# Designing a minibinder for beta-hydroxyacyl-ACP dehydratase

The target is a bacterial beta-hydroxyacyl-ACP dehydratase: MDNDIRNEFEKGTAKPYNILPHSFPFVMLDKVLDVEKGRRGKGEKLVTCDDYPGRGDMFPQVLLLEASAQLSGIVSGREEGGYLAGMKNIHFEKNVMPGDVVEFESVMQGVFGGMYIFRVSARVGNETVMKGDIYLALA

The starting binder is: GKRYRLTINAEPNPAAPPPRFEVSVSRPEILKDPEVRRSIEDVRAFAERLSAANGGRAYDMTYTVEEVN

Co-folded model of the target and the binder:
Amino acid sequence: MDNDIRNEFEKGTAKPYNILPHSFPFVMLDKVLDVEKGRRGKGEKLVTCDDYPGRGDMFPQVLLLEASAQLSGIVSGREEGGYLAGMKNIHFEKNVMPGDVVEFESVMQGVFGGMYIFRVSARVGNETVMKGDIYLALA
Amino acid sequence: GKRYRLTINAEPNPAAPPPRFEVSVSRPEILKDPEVRRSIEDVRAFAERLSAANGGRAYDMTYTVEEVN
């Protein structure tokens, strides 16, 4: 599986940052990798000081959830959009700092009652910085 | 500084018009830490954005902050 997110952006066919209705300029995945639609995918984000102006070196950890929801939407293969409907046992274990490359993973667990369930995680190197389950309501 | 484990749970609550946002801390003195106060503000703002994105639907959201040693 060979994913080149730059080519998708240059062609105008990929919209990883606009899959959810609350797309904001704060968090945008830099790469989307190894996507098996309906199963799993990975994403990366290089954290910079400009990602959240006025906060110094403190990257708000809730933005990891927004990035995970964007990735999960892509993994779902549902292009009509949706929203983040729920969260279960989302743990933030470690702060993320400028210069960190955050690797996201989303694994689809199932579909129940119109809800798509994803197990998500974010890592910097070998250390987990966030993990848990999210629920997307997709059209 | 201290390290904290932060846990979020959220479920939609379509029958309860005012959203609920509850914060639980392991010890009251950790609320003196500006990092903890800022994280609480970030989660509250995130909860408001979720409600707005979902057509104003309310959520039952809990946010737990625990010291980790």

Every structure and change in binding described here comes from a computer prediction, not a lab measurement.

## The binder's first strand and second helix

We begin with L6Y in the binder's first strand, where leucine rests on the target's F92 and hydrogen-bonds to it, backbone to backbone. The binder with L6Y is predicted to outbind the starting design, so it becomes the template, the design that further substitutions build on. Tyrosine keeps the same contacts, while binder I8 gains a backbone bond to target N89. Its ring may suit F92, though the contacts offer no clear explanation.

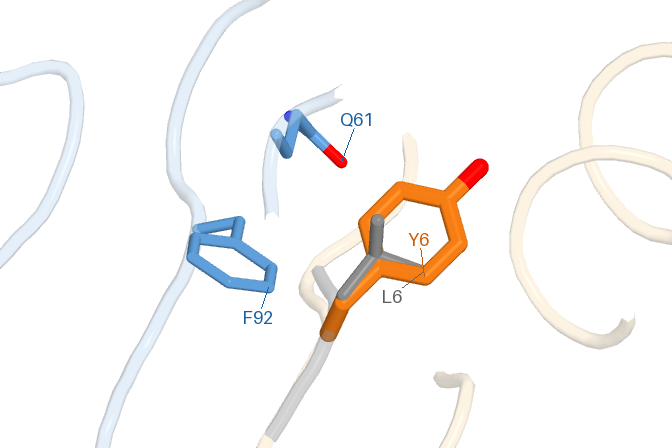
L6Y beside target Q61 and F92, with the old side chain gray, the new one orange and the target's residues blue. In every panel, a dashed line is a polar contact in that particular model; the text counts only contacts that most of the models share.

E35F/R38W alters the binder's second helix, where E35 grazes target N95 and R38 lies against the similarly charged target R55. Predicted affinity drops sharply, and the template stays. The variant has no reliable bound pose, so neither substitution can be singled out.

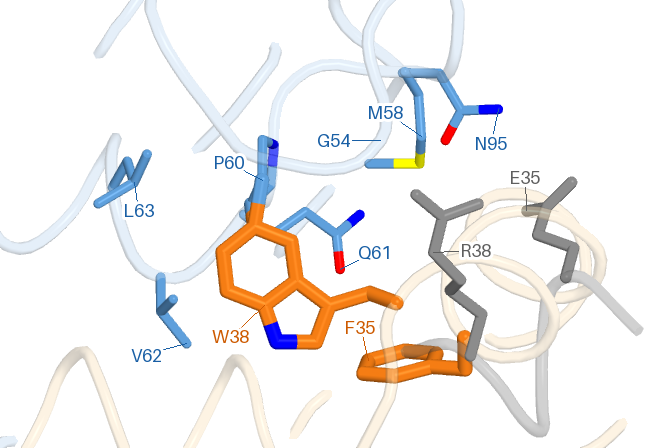
E35F/R38W near target M58, P60, Q61 and N95.

Y6W enlarges the ring that sits on target F92. The variant's modelled grip is far looser than the template's. Tryptophan still meets F92 and also reaches target Q61, but binder T7, I8 and P12 all lose contacts. The bulkier ring may unsettle the rest of the strand.

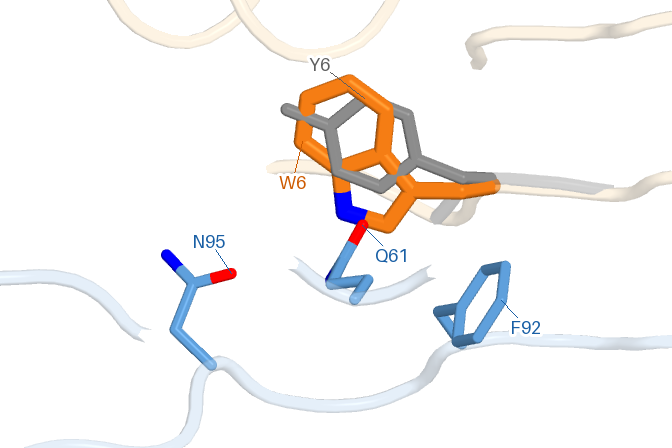
Y6W with target Q61, F92 and N95, the old binder laid onto the new pose.

The next step is T7Y/R38W. Binder T7 touches target N89 and hydrogen-bonds to H91, while binder R38 leans on target R55. Carrying both substitutions, the binder is severely impaired in predicted binding, and no dependable pose emerges. R38W, shared with the earlier pair, is a suspect, but it has not been tried alone.

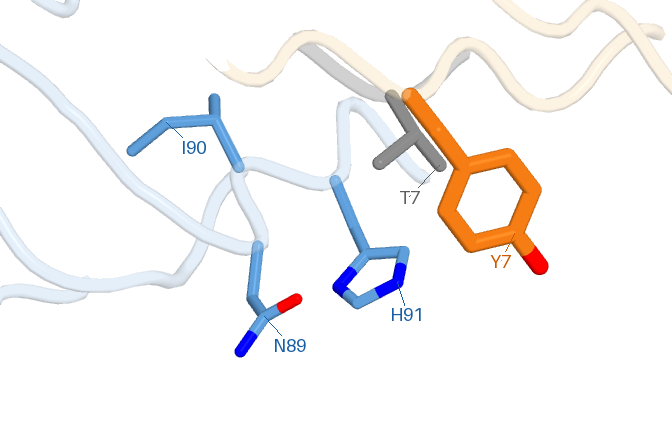
T7Y beside target N89, I90 and H91.

F46R replaces a helix phenylalanine nestled against the target's V62, L65, E66 and M87. In the prediction, this hurts binding. Arginine only brushes target L20 and V62, and forms no salt bridge with E66. A flexible, charged side chain is probably a poor fit for this largely nonpolar patch.

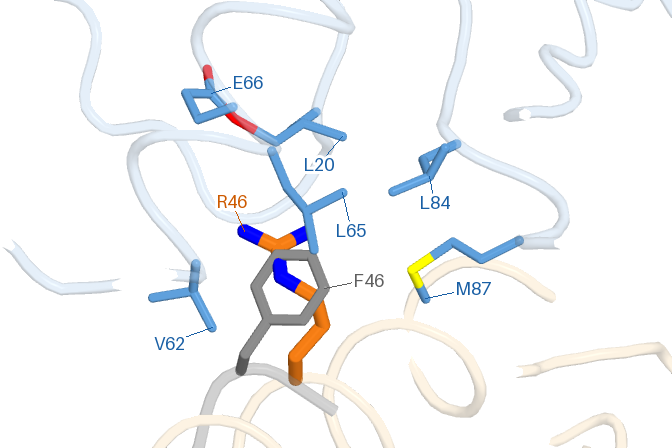
F46R among target L20, V62, L65, E66 and M87.

Back on the strand, N9D/A10L changes an asparagine that bonds to the backbone of target N89 and an alanine that pairs with and rests on target M87. The variant is expected to fall short of the template. Those contacts survive and leucine adds target G86, but binder R5 loses its salt bridge to target E93, and binder I8 its bond to N89. Either the new charge or the extra bulk could be responsible.

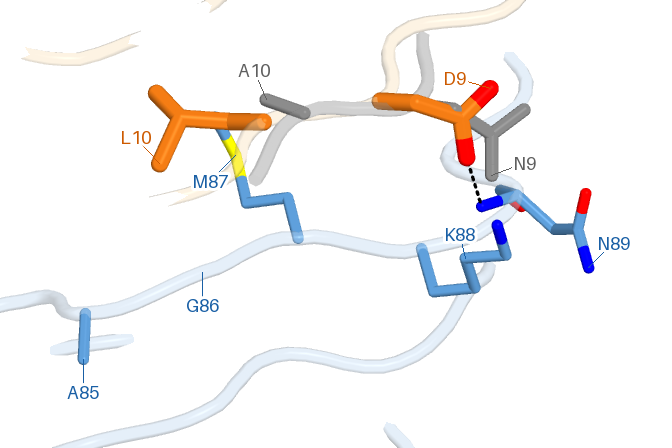
N9D/A10L along the target stretch from A85 to N89.

E35A/M61L changes light contacts: binder E35 with target N95, and M61, on the binder's third strand, with target M87. This binder roughly matches the template in predicted binding and is not kept. Alanine skims target M58 and leucine has no lasting contact, suggesting that neither original side chain contributes much.

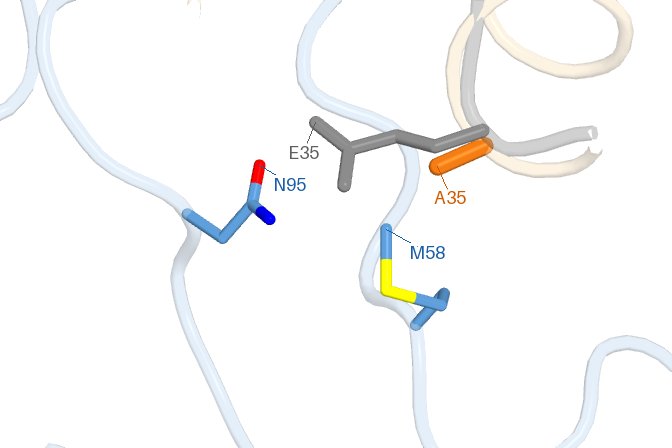
E35A near target M58 and N95.

E35M/F46L pairs that same peripheral helix site with the phenylalanine on the target's V62 patch. Computed affinity is essentially maintained, and the template stays. Leucine retains only target M87, while methionine settles on target M58 and binder E11 forms a salt bridge with target K88. A smaller nonpolar residue seems tolerable at 46, although these gains may mask a cost.

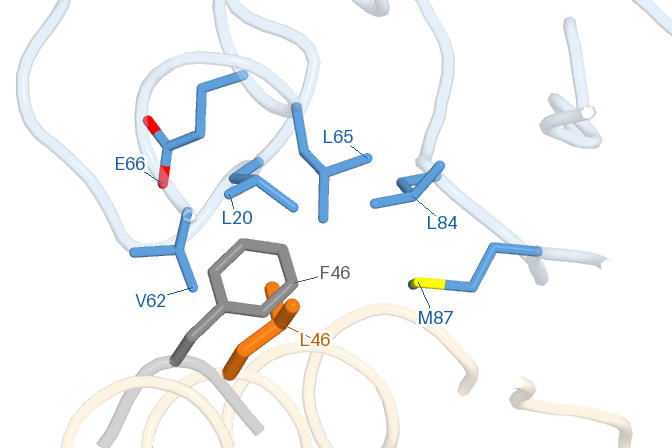
F46L among target V62, L65, E66 and M87.

Y6H puts a smaller, more polar ring in place of the tyrosine on target F92. The predicted grip is looser than before. Histidine preserves the F92 contacts, but binder T7 and I8 lose their hold on target N89. The two preceding variants lose those too without a net penalty, so the cause is unclear.

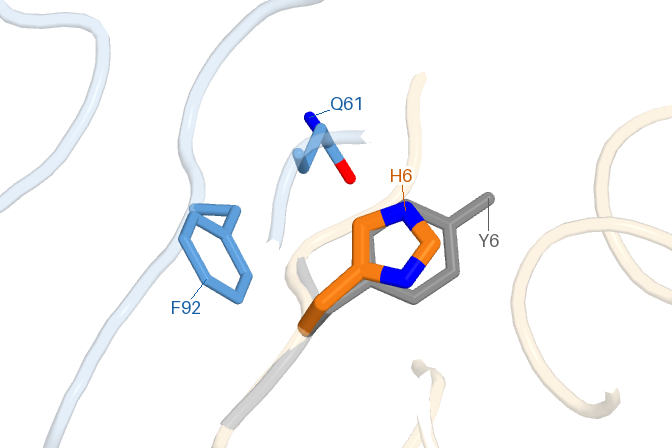
Y6H beside target Q61 and F92.

## Along the target's strand, from A85 to F92

In I8L/P12V, the outgoing isoleucine touches target M87 and F92 and makes backbone bonds with N89 and I90, while the proline rests on target A85. Carrying this pair, the binder is improved in predicted binding and becomes the template.

Binder L8 keeps only the I90 bond, but V12 adds a backbone hydrogen bond to A85, and binder Y63 now meets F92. Unlike proline, valine has a backbone NH to donate, and it favors strands. Longer strand pairing is a plausible reason, though the two substitutions are not tested separately.

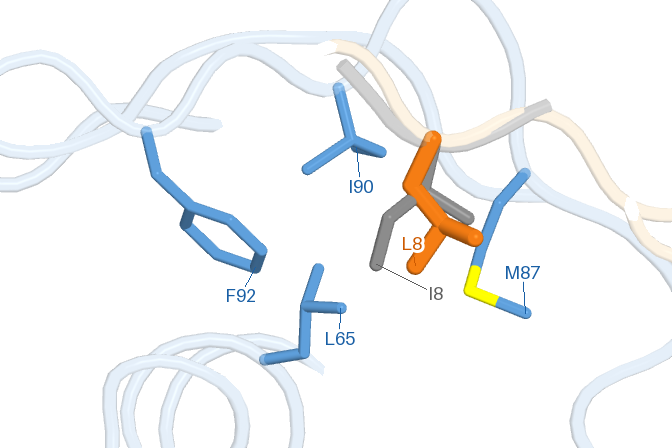
I8L among target L65, M87, I90 and F92.

## The helix face and the neighboring strand

D42T/R49K changes the helix residues that form salt bridges with target R55 and E66, respectively. The pair is computed to hurt binding. Threonine makes only glancing contact with target P60 and V62, and lysine finds no stable partner. Losing the bridges probably explains the result: lysine keeps the positive charge but may lack arginine's reach and geometry.

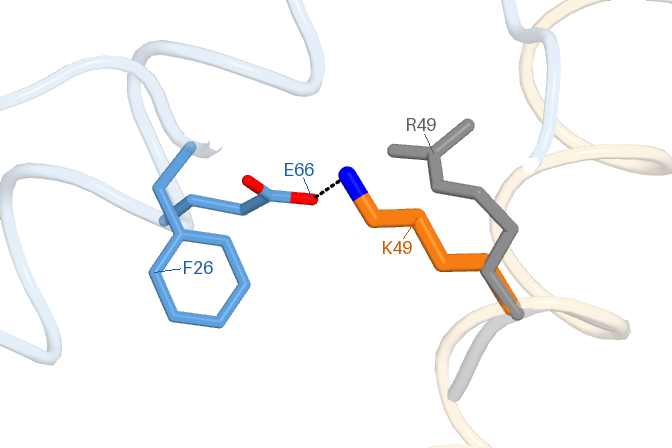
R49K with target F26 and E66, the old binder laid onto the new pose.

L8E introduces a charge where the binder's backbone pairs with target I90. The variant is expected to bind less well than the template. The backbone bond remains and glutamate touches target M87, so lost contacts are not the explanation. More likely, it is costly to pull a carboxylate out of water into such nonpolar surroundings.

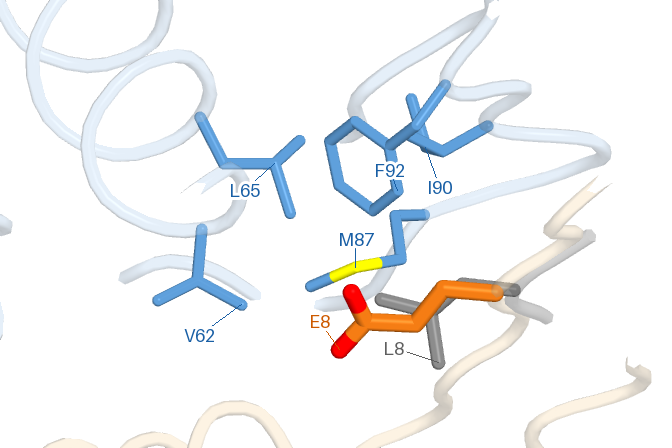
L8E among target V62, L65, M87, I90 and F92.

A45L enlarges a helix residue that has no consistent contact with the target. The binder is predicted to roughly match the template, which stays. Leucine finds no partner either. Binder R49 loses its bridge to target E66 and binder A53 leaves target P21, hinting that neither contact is essential.

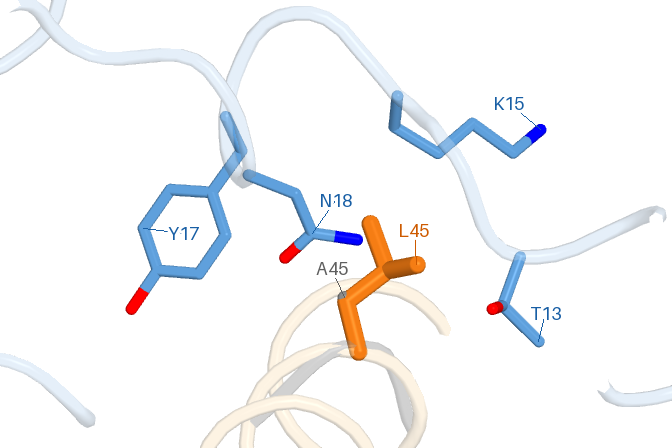
A45L with target T13, K15, Y17 and N18, the old binder laid onto the new pose.

L50W/R57E replaces a helix leucine lying on target L84 and a loop arginine lying on target Y83. Modelled affinity holds about level, and the pair is not carried forward. Tryptophan spreads over target L84, A85 and M87 and bonds to the L84 backbone. However, binder Y59 loses its own bond to that backbone and glutamate makes no lasting contact, so gains and losses may cancel.

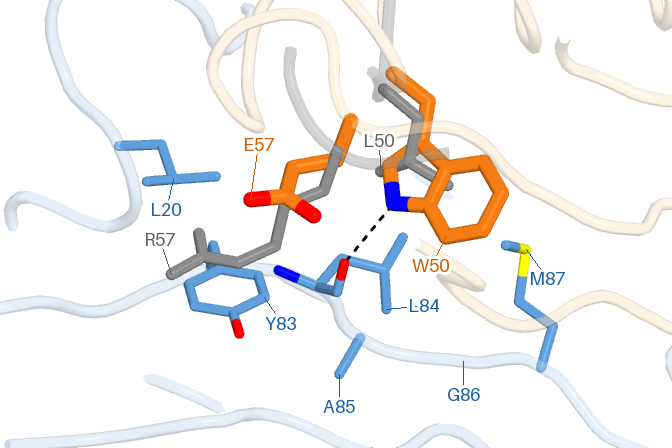
L50W/R57E near target Y83, L84, A85 and M87.

## Around the target's F92 and M87

Y6R/A10V changes the strand residues that pair with and rest on target F92 and M87, respectively. This variant's predicted grip is tighter than before, making it the template.

Both positions keep their contacts, and arginine adds hydrogen bonds to target Q61 and N95. Binder L8 also gains contact with F92, and binder N54 bonds to the backbone of target L84. Arginine's long stem probably covers F92 while its tip reaches polar partners. Valine may help by stabilizing the strand, so the credit cannot be assigned to either alone.

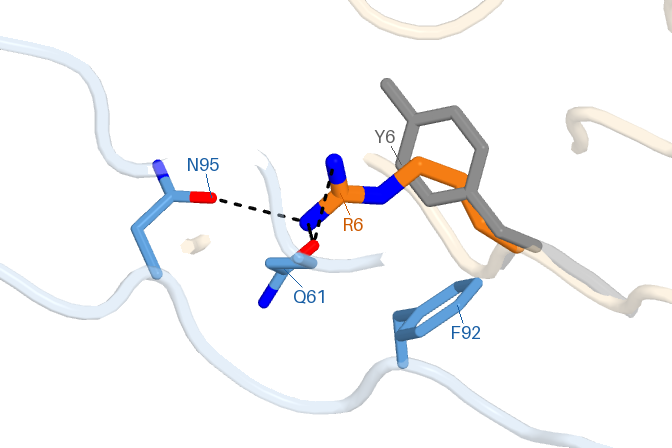
Y6R beside target Q61, F92 and N95.

F46R is tried on this template too, again removing the ring from target V62, L65, E66 and M87. The binder is impaired in predicted binding. Arginine now lies against target V62 and L63 but gives up the rest of the patch, and binder L8 loses contact with target F92. Once more, the site seems to prefer a nonpolar residue.

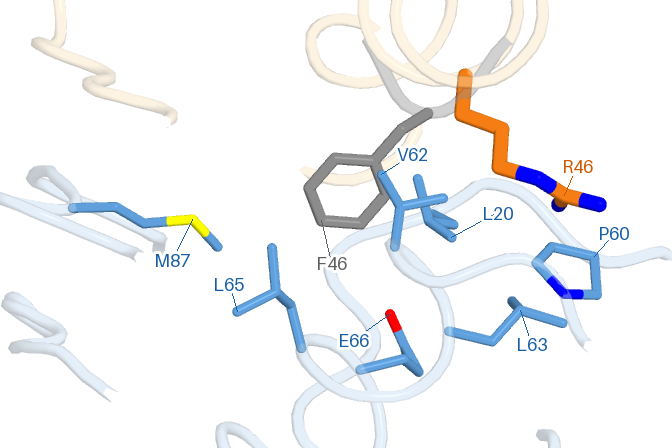
F46R among target V62, L63, L65, E66 and M87.

N9T replaces the asparagine that hydrogen-bonds to the backbone of target N89. In the prediction it neither clearly helps nor hurts, and it is not kept. Threonine only skims target M87, K88 and N89. Binder T7 loses its bond to target H91, while binder E35 gains contact with target M58. The lost hydrogen bonds appear dispensable here.

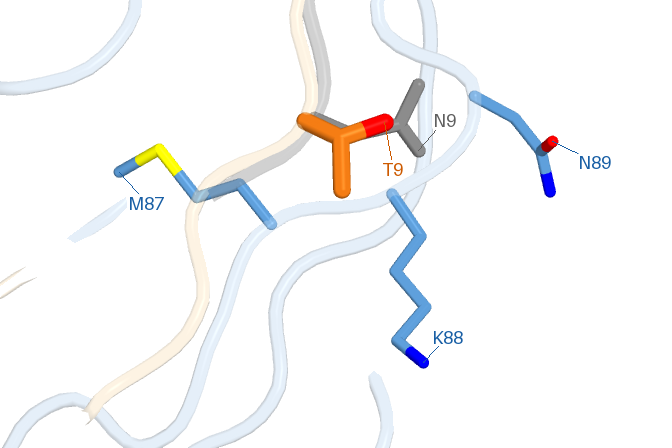
N9T beside target M87, K88 and N89.

V10L/R38F changes the valine on target M87 and the arginine beside target R55. The variant is expected to about equal the template, which stays. Leucine keeps M87 and adds target G86, while phenylalanine lies on target R55 and M58. Removing the like-charge pairing brings no evident net gain. The result also suggests that position 10 can accommodate leucine, and position 38 a ring smaller than tryptophan's.

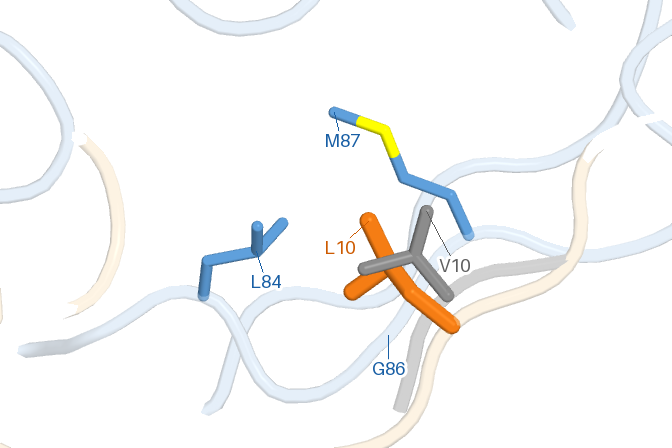
V10L near target L84, G86 and M87.

## What this target wants from a binder

The best design is the template produced by Y6R/A10V. It differs from the start by L6R/I8L/A10V/P12V and is predicted to bind far better, with a confidently modelled interface.

Its sequence is: GKRYRRTLNVEVNPAAPPPRFEVSVSRPEILKDPEVRRSIEDVRAFAERLSAANGGRAYDMTYTVEEVN

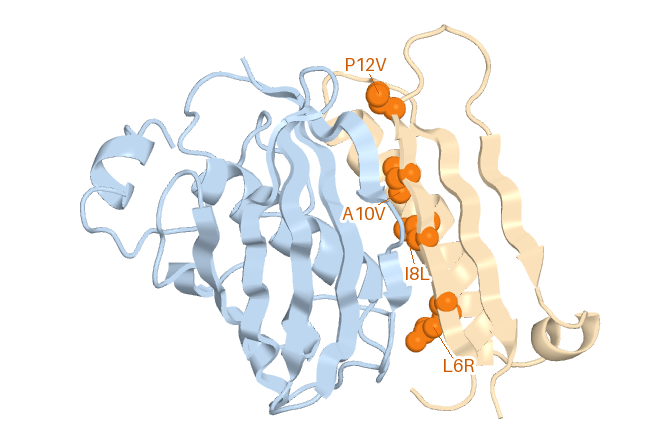
The whole final complex, with the target pale blue, the binder pale orange and the side chains that differ from the start as orange spheres.

The predictions favor a binder strand whose positions 6, 8, 10 and 12 pair, backbone to backbone, with the target's F92, I90, M87 and A85. Every retained substitution lies in this row. The preferred combination has arginine at 6, covering target F92 and reaching Q61 and N95, a nonpolar leucine at 8, and strand-friendly valines at 10 and 12. These arrive in pairs, so their individual contributions remain uncertain.

On the binder's helix, the predictions favor a nonpolar residue such as phenylalanine at 46, facing target V62, L65 and M87. They also favor keeping D42 and R49 opposite target R55 and E66, although the E66 bridge alone seems expendable. Variants with extra bulk at binder positions 45 or 50 show no predicted advantage.

In the binder, the predictions argue against tryptophan or histidine at 6, glutamate at 8 and arginine at 46. They also disfavor the pairs N9D/A10L and D42T/R49K, and strongly disfavor both combinations that put tryptophan at 38.